The target is a thioesterase domain-containing protein from Chromobacterium: MTETESALQLAEHSALAMLSQDRASASLGMELLEVAPGRARLRMRVRDDMLNGFQLCHGGLLCALADTAFAVACNSWGPRALGAAISMEYLLPARSGDCLLAEAECLHQGGQQGLYDVRVSNQRGEVLALLRGRSHRPAS

The starting nanobody, numbered sequentially along its chain: EVQLVESGGGLVQTGDSLRLSCAASGSDSEIGIAAWFRQAPGKQRELVARVYRDGRKEYADFAKVRFTISRDTAKQTVYLQMSSLRPEDTAVYYCAVVIGIGYYWGQGTQVTVSS

The two are predicted to dock like this:
């Protein structure tokens, strides 16, 4: 293993340590499936207590899942990063019992700003939502 | 509360094999990501092998030929089969797992390989 590979694996460790302290994501039952530099895959099952007034998964909770995947991905490089902006497009509804997969990918990572896409899909592979996030690495 | 118990370490001779085990208890949830790391005295902790929930495996270059990571989901246990051991494999070996979003480390098991 090269020194570069070891440094990237230590950076992924930092993302895992941060995620393990995420009480919001834990309370929603999220599960981390993959972490790598600039990438993350998380899963969440839609529970009945997540439904809105139309009996669909609350859009805010789809956003929470996508935002968590974004947060893991942007914190998988070493430097601490915070979400600066997100935008989300809802394409299809999520329903009780659905198993949601959020897949985050880095589009661009500069010194202080990063850009990421997150794709949320269900157990049938249908894309339910797309999030774009901009990250910011604070000084010191 | 999740606990990891590592076992299988010990003192062996060059060329020997060992199987390390890491058993998780204290959670109803399945292990997602699992890995073995090692740390020799005065050296940086380094990845040995990783296995994902879907069974995909990644190995450090030094481990690709000689070591095999595996898991038994029914027993909530992760293994590292080490063969053709060398003195440079001497280290404390640590299990690390992700369960849900929780990230847990074992206390380590010593492997010592004599000439």
């Amino acid at each position: 293993m090269t020194e570069t590979e070891s440094a990237l694996q230590l950076a992924e460790h930092s993302a895992l340590a941060m995620l393990s302290q995420d009480r919001a994501s834990a309370s929603l039952g999220m599960e981390l499936l993959e972490v790598a530099p600039g990438r993350a895959r998380l899963r969440m099952r839609v529970r009945d207590d997540m439904l809105n007034g139309f009996q669909l998964c609350h859009g805010g909770l789809l956003c929470a899942l996508a935002d968590t995947a974004f947060a893991v991905a942007c914190n998988s490089w070493g430097p601490r990063a915070l979400g600066a902006a997100i935008s989300m497009e809802y394409l299809l509804p999520a329903r009780s019992g659905d198993c949601l997969l959020a897949e985050a990918e880095c589009l661009h990572q500069g010194g202080q700003q990063g850009l990421y896409d997150v794709r949320v899909s269900n157990q049938r592979g249908e894309v339910l939502a797309l999030l774009r996030g901009r990250s910011h690495r604070p000084a010191s | 509360e999740v606990q990891l118990v590592e076992s299988g370490g010990g003192l062996v001779q060059t060329g020997d094999s060992l199987r390390l085990s890491c058993a998780a208890s204290g959670s109803d949830s399945e292990i997602g990501i699992a890995a073995w790391f090692r740390q020799a005295p005065g050296k940086q902790r380094e990845l040995v092998a990783r296995v994902y929930r879907d069974g995909r495996k990644e190995y450090a270059d030094f481990a690709k030929v000689r070591f095999t990571i595996s898991r038994d989901t029914a027993k909530q246990t992760v293994y590292l089969q080490m063969s053709s051991l060398r003195p440079e494999d001497t280290a404390v070996y640590y299990c690390a797992v992700v369960i849900g979003i929780g990230y847990y480390w074992g206390q380590g098991t010593q492997v010592t390989v004599s000439s």

Every structure here, and every gain, loss or lack of change in binding, is a computational estimate rather than a measurement.

The first mutant changes Y to R at position 103 in CDR3 and is predicted to improve binding greatly. Y103 hydrogen-bonds to target H13 and lies against H13 and L16. R103 keeps the L16 contact and forms a salt bridge with target E12. The pose shifts, and binder R50 gains a salt bridge to target E5. A positive charge appears to suit this acidic helix, and the mutant becomes the parent sequence.

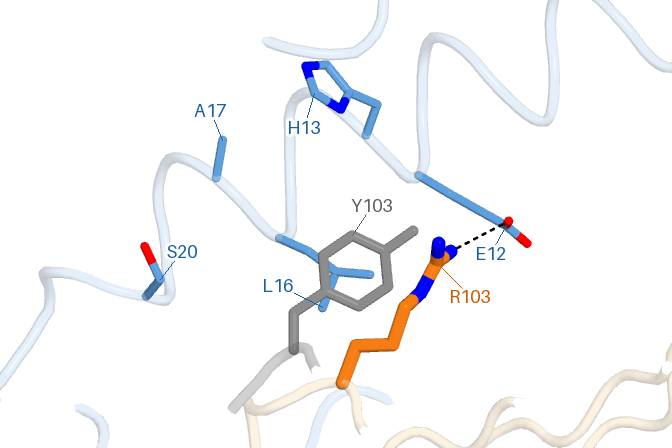
Y to R at position 103 near target E12, H13 and L16, with the old side chain gray, the new one orange and target residues blue. These views use one predicted model apiece and draw its polar contacts as dashes; only those that persist from model to model count as bonds in the text.

Changing G to D at position 32, I to D at 33 and R to K at 53 is strongly disfavored by the calculation. In the parent sequence, I33 of CDR1 rests on target L32 and L33, G32 grazes them, and R53 of CDR2 pairs with target E31. The mutant has no reliable pose. Two carboxylates beside leucines are a plausible cause, though the mutations are not separated.

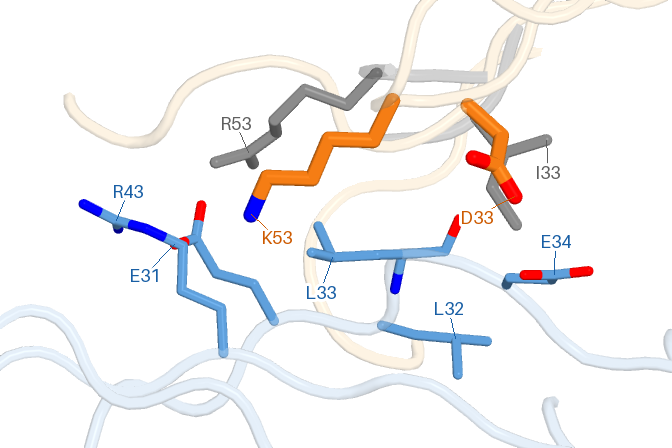
I to D at 33 and R to K at 53, overlaid on the parent pose near target E31, L32 and L33.

The next mutant combines I to T at position 33, Y to H at 52 and R to V at 56, and is predicted to impair binding severely. It alters the contact with the target's leucine pair and both CDR2 contacts with target E34: packing by Y52 and a salt bridge from R56. No dependable pose emerges, and any of the three could be responsible.

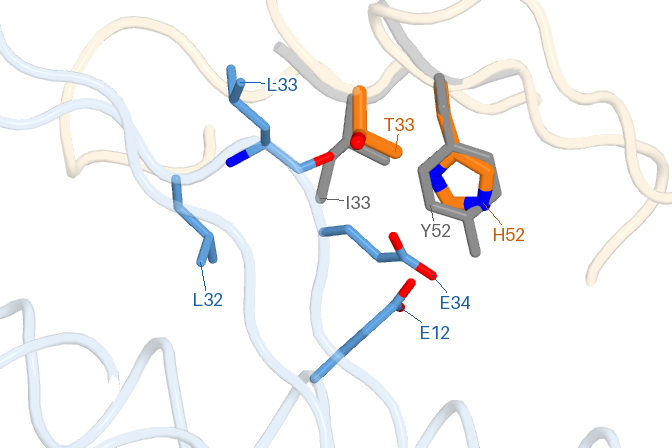
I to T at 33 and Y to H at 52, overlaid on the parent pose near target L32, L33 and E34.

I to L at position 33 with E to R at 58 is also heavily disfavored, again without a trustworthy pose. The parent contacts do not explain this, since leucine stays hydrophobic and replacing E58 removes a like charge near target E5. The shape of isoleucine may matter.

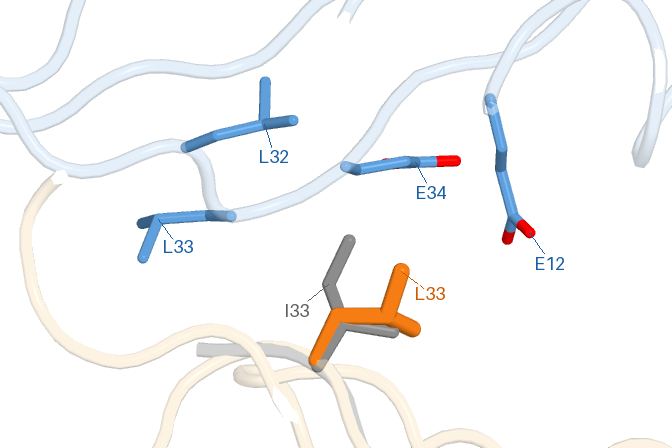
I to L at 33, overlaid on the parent pose near target L32 and L33.

E to K at position 58 in CDR2, together with G to N at 102 in CDR3, is predicted to improve binding. K58 packs against target L8, where E58 placed a negative charge near target E5. N102 brushes target L16 and S20, while glycine made no lasting contact. Relief of repulsion may contribute, but neither mutation is isolated. Both enter the parent sequence.

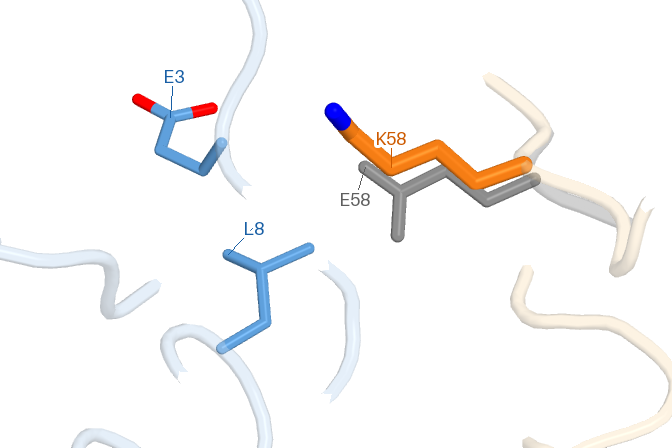
E to K at 58 beside target E3 and L8.

The calculation strongly disfavors I to S at position 33 paired with Y to R at 52. With no credible pose, the new contacts are unknown. Serine offers little surface to the target's leucines, and arginine replaces the ring that lies on target E34, so either could be costly.

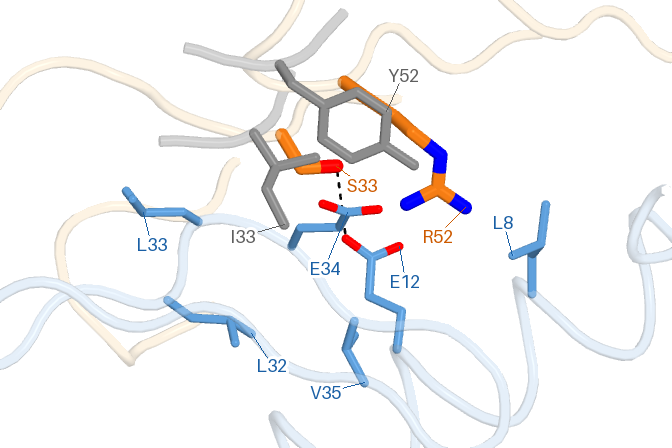
I to S at 33 and Y to R at 52 near target L32, L33 and E34.

R to S at position 50 and R to H at 53, both in CDR2, are together predicted to impair binding. R50 bridges target E5 and E12, whereas S50 makes no stable contact. H53 stays on target L33 and trades the E31 salt bridge for a hydrogen bond to target R43, which also pairs with binder E30. The uncompensated loss at position 50 seems the likelier cause.

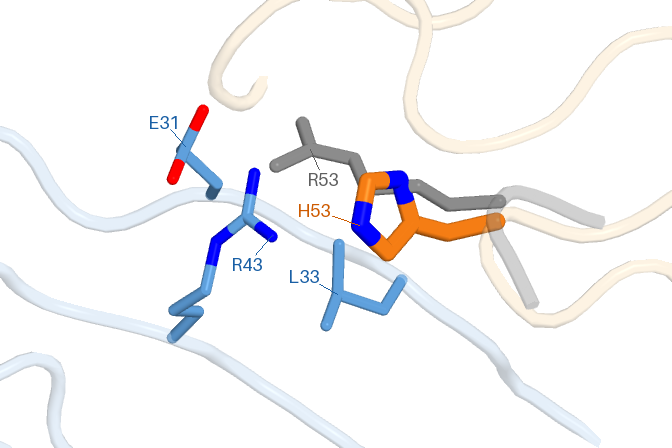
R to H at 53 among target E31, L33 and R43.

A mutant with D to G at position 54 and G to H at 100 is disfavored by a wide margin. Glycine gives up the salt bridge from CDR2 residue D54 to target R41. In CDR3, H100 retains the backbone hydrogen bond to target L32 and adds packing on E31. The lost charge pair may hurt, as may a bulky residue where the two backbones meet.

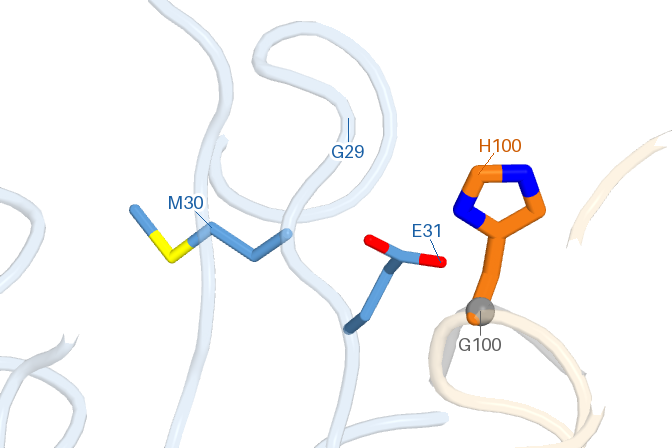
G to H at 100 beside target G29, M30 and E31.

Changing S to G at position 29 in CDR1 and R back to Y at 103 is predicted to impair binding. G29 loses only a faint touch on target E31. Y103 still lies on target L16 but lacks the salt bridge to E12, which fits the first mutant's evidence for arginine here.

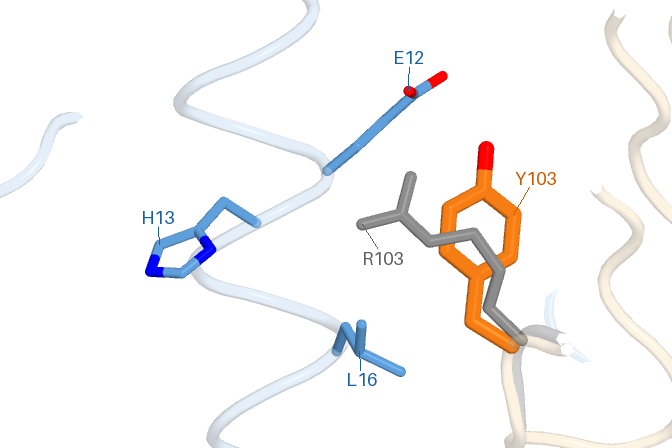
R to Y at 103 near target E12, H13 and L16.

Y to S at position 52, R to K at 53 and R to P at 103 are sharply disfavored as a set, and no reliable pose results. Serine lacks the ring that covers target E34, and proline cannot pair with target E12. Lysine keeps its charge, and its own effect is unresolved.

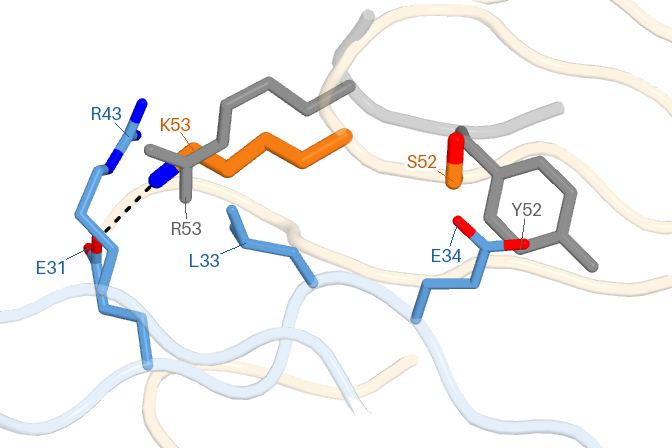
Y to S at 52 and R to K at 53 near target E31, L33, E34 and R43.

On its own, D to F at position 54 is predicted to impair binding. F54 packs against target L33 but forfeits the salt bridge to R41. At this edge of the target's strands, the charge pair seems worth more than added hydrophobic contact.

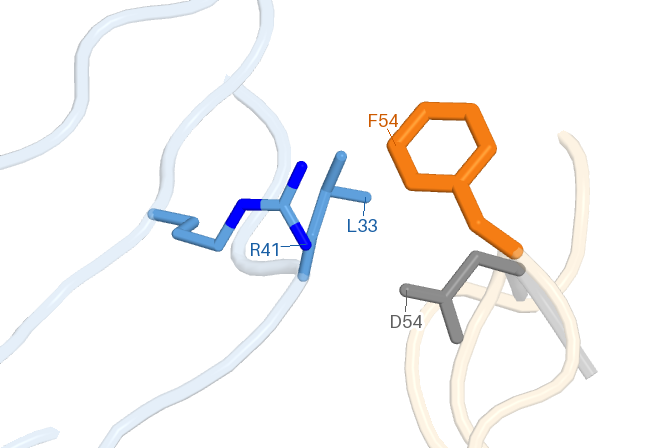
D to F at 54 near target L33 and R41.

The calculation favors a mutant combining R to L at position 53, K to R at 58 and I to L at 101. L53 keeps the contact with target L33, shedding both the E31 salt bridge and a like charge near target R43, which pairs with binder E30. R58 stays on target L8 and adds a hydrogen bond to the E3 backbone. In CDR3, L101 covers target L19, S25, A26 and M30 as before and also reaches E31. No single mutation can be credited, and all three join the parent sequence. Since R58 is tolerated here, its earlier poor showing more likely reflects the accompanying L33 in the binder.

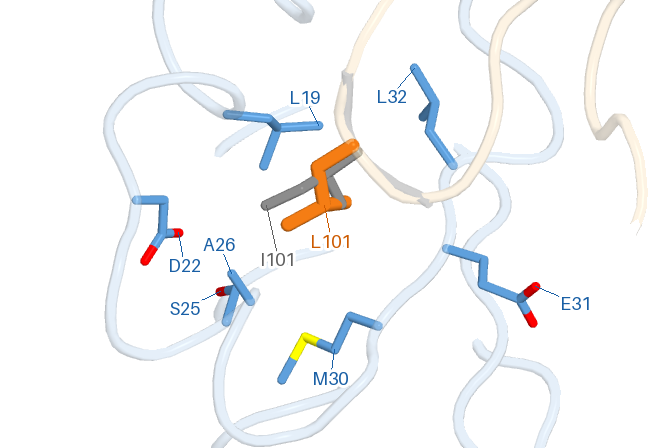
I to L at 101 among target L19, S25, A26, M30 and E31.

S to E at position 29 with V to P at 98 is predicted to impair binding markedly. E29 presses a negative charge against target E31, which serine only grazed. V98 in CDR3 packs on target L16 and L32, but proline just skims L16. Binder I33 also loses target L32, despite a new backbone hydrogen bond to L33, and the salt bridge from binder D54 disappears. Repulsion and poorer packing probably both contribute.

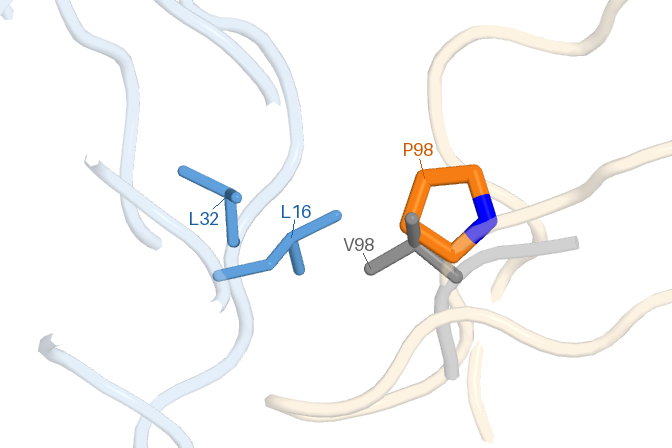
V to P at 98 near target L16 and L32.

N to W at position 102 leaves predicted binding essentially unchanged. Tryptophan packs on target S20 and A26, where asparagine lightly touches L16 and S20. More contact with these small residues apparently adds little, and the parent sequence keeps N102.

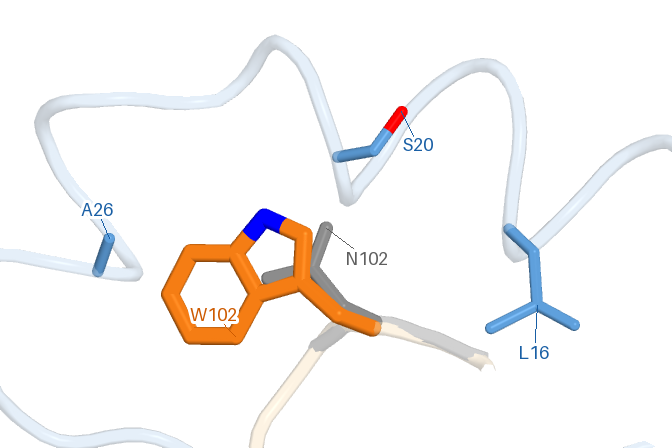
N to W at 102 near target L16, S20 and A26.

E to R at position 30 in CDR1, combined with R to H at 50, is strongly disfavored. R30 turns a salt bridge with target R43 into a meeting of like charges. H50 packs on target L8 and E12 and hydrogen-bonds to E12, but both arginine salt bridges are gone. A new salt bridge from binder R58 to target E3 evidently does not compensate.

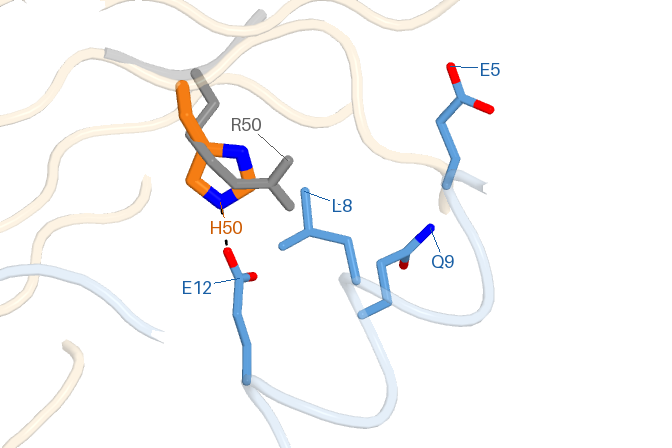
R to H at 50 near target E5, L8, Q9 and E12.

The best design carries R to L at position 53, E to R at 58, I to L at 101, G to N at 102 and Y to R at 103. It has a confidently modelled interface and is predicted to bind far better than the starting nanobody: EVQLVESGGGLVQTGDSLRLSCAASGSDSEIGIAAWFRQAPGKQRELVARVYLDGRKRYADFAKVRFTISRDTAKQTVYLQMSSLRPEDTAVYYCAVVIGLNRYWGQGTQVTVSS

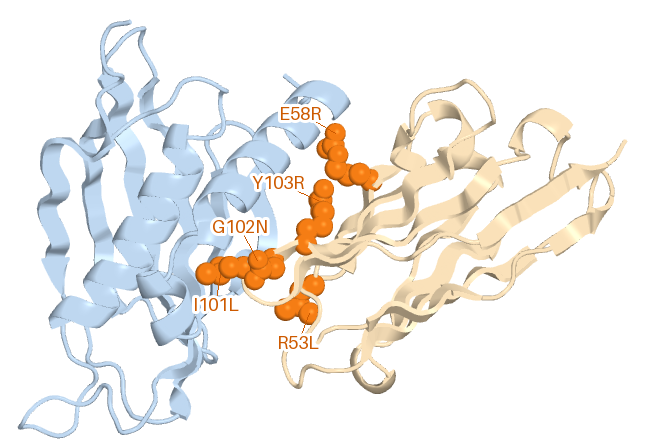
The final complex, with the target pale blue, the binder pale orange and side chains that differ from the start as orange spheres.

The predictions favor positive charge facing the target's acidic helix: binder R103 at E12, R50 between E5 and E12, and a long basic side chain at 58 over L8. Along the target's strands, they favor keeping binder D54 opposite R41, E30 opposite R43, and Y52 and R56 at E34. The hydrophobic center appears to want binder I33 and V98 around target L32, an aliphatic residue at 101 against target L19 and M30, and G100 making its backbone hydrogen bond. Position 53 accepts leucine, and 102 tolerates bulk. Arginine at 103 and aspartate at 54 have support from single mutations, while the other preferences are inferred from combinations and contacts. The calculations argue against adding like charges near target E31 or R43, giving up the salt bridges at 50, 54 or 103, and replacing I33, since every mutant that does the last loses its pose.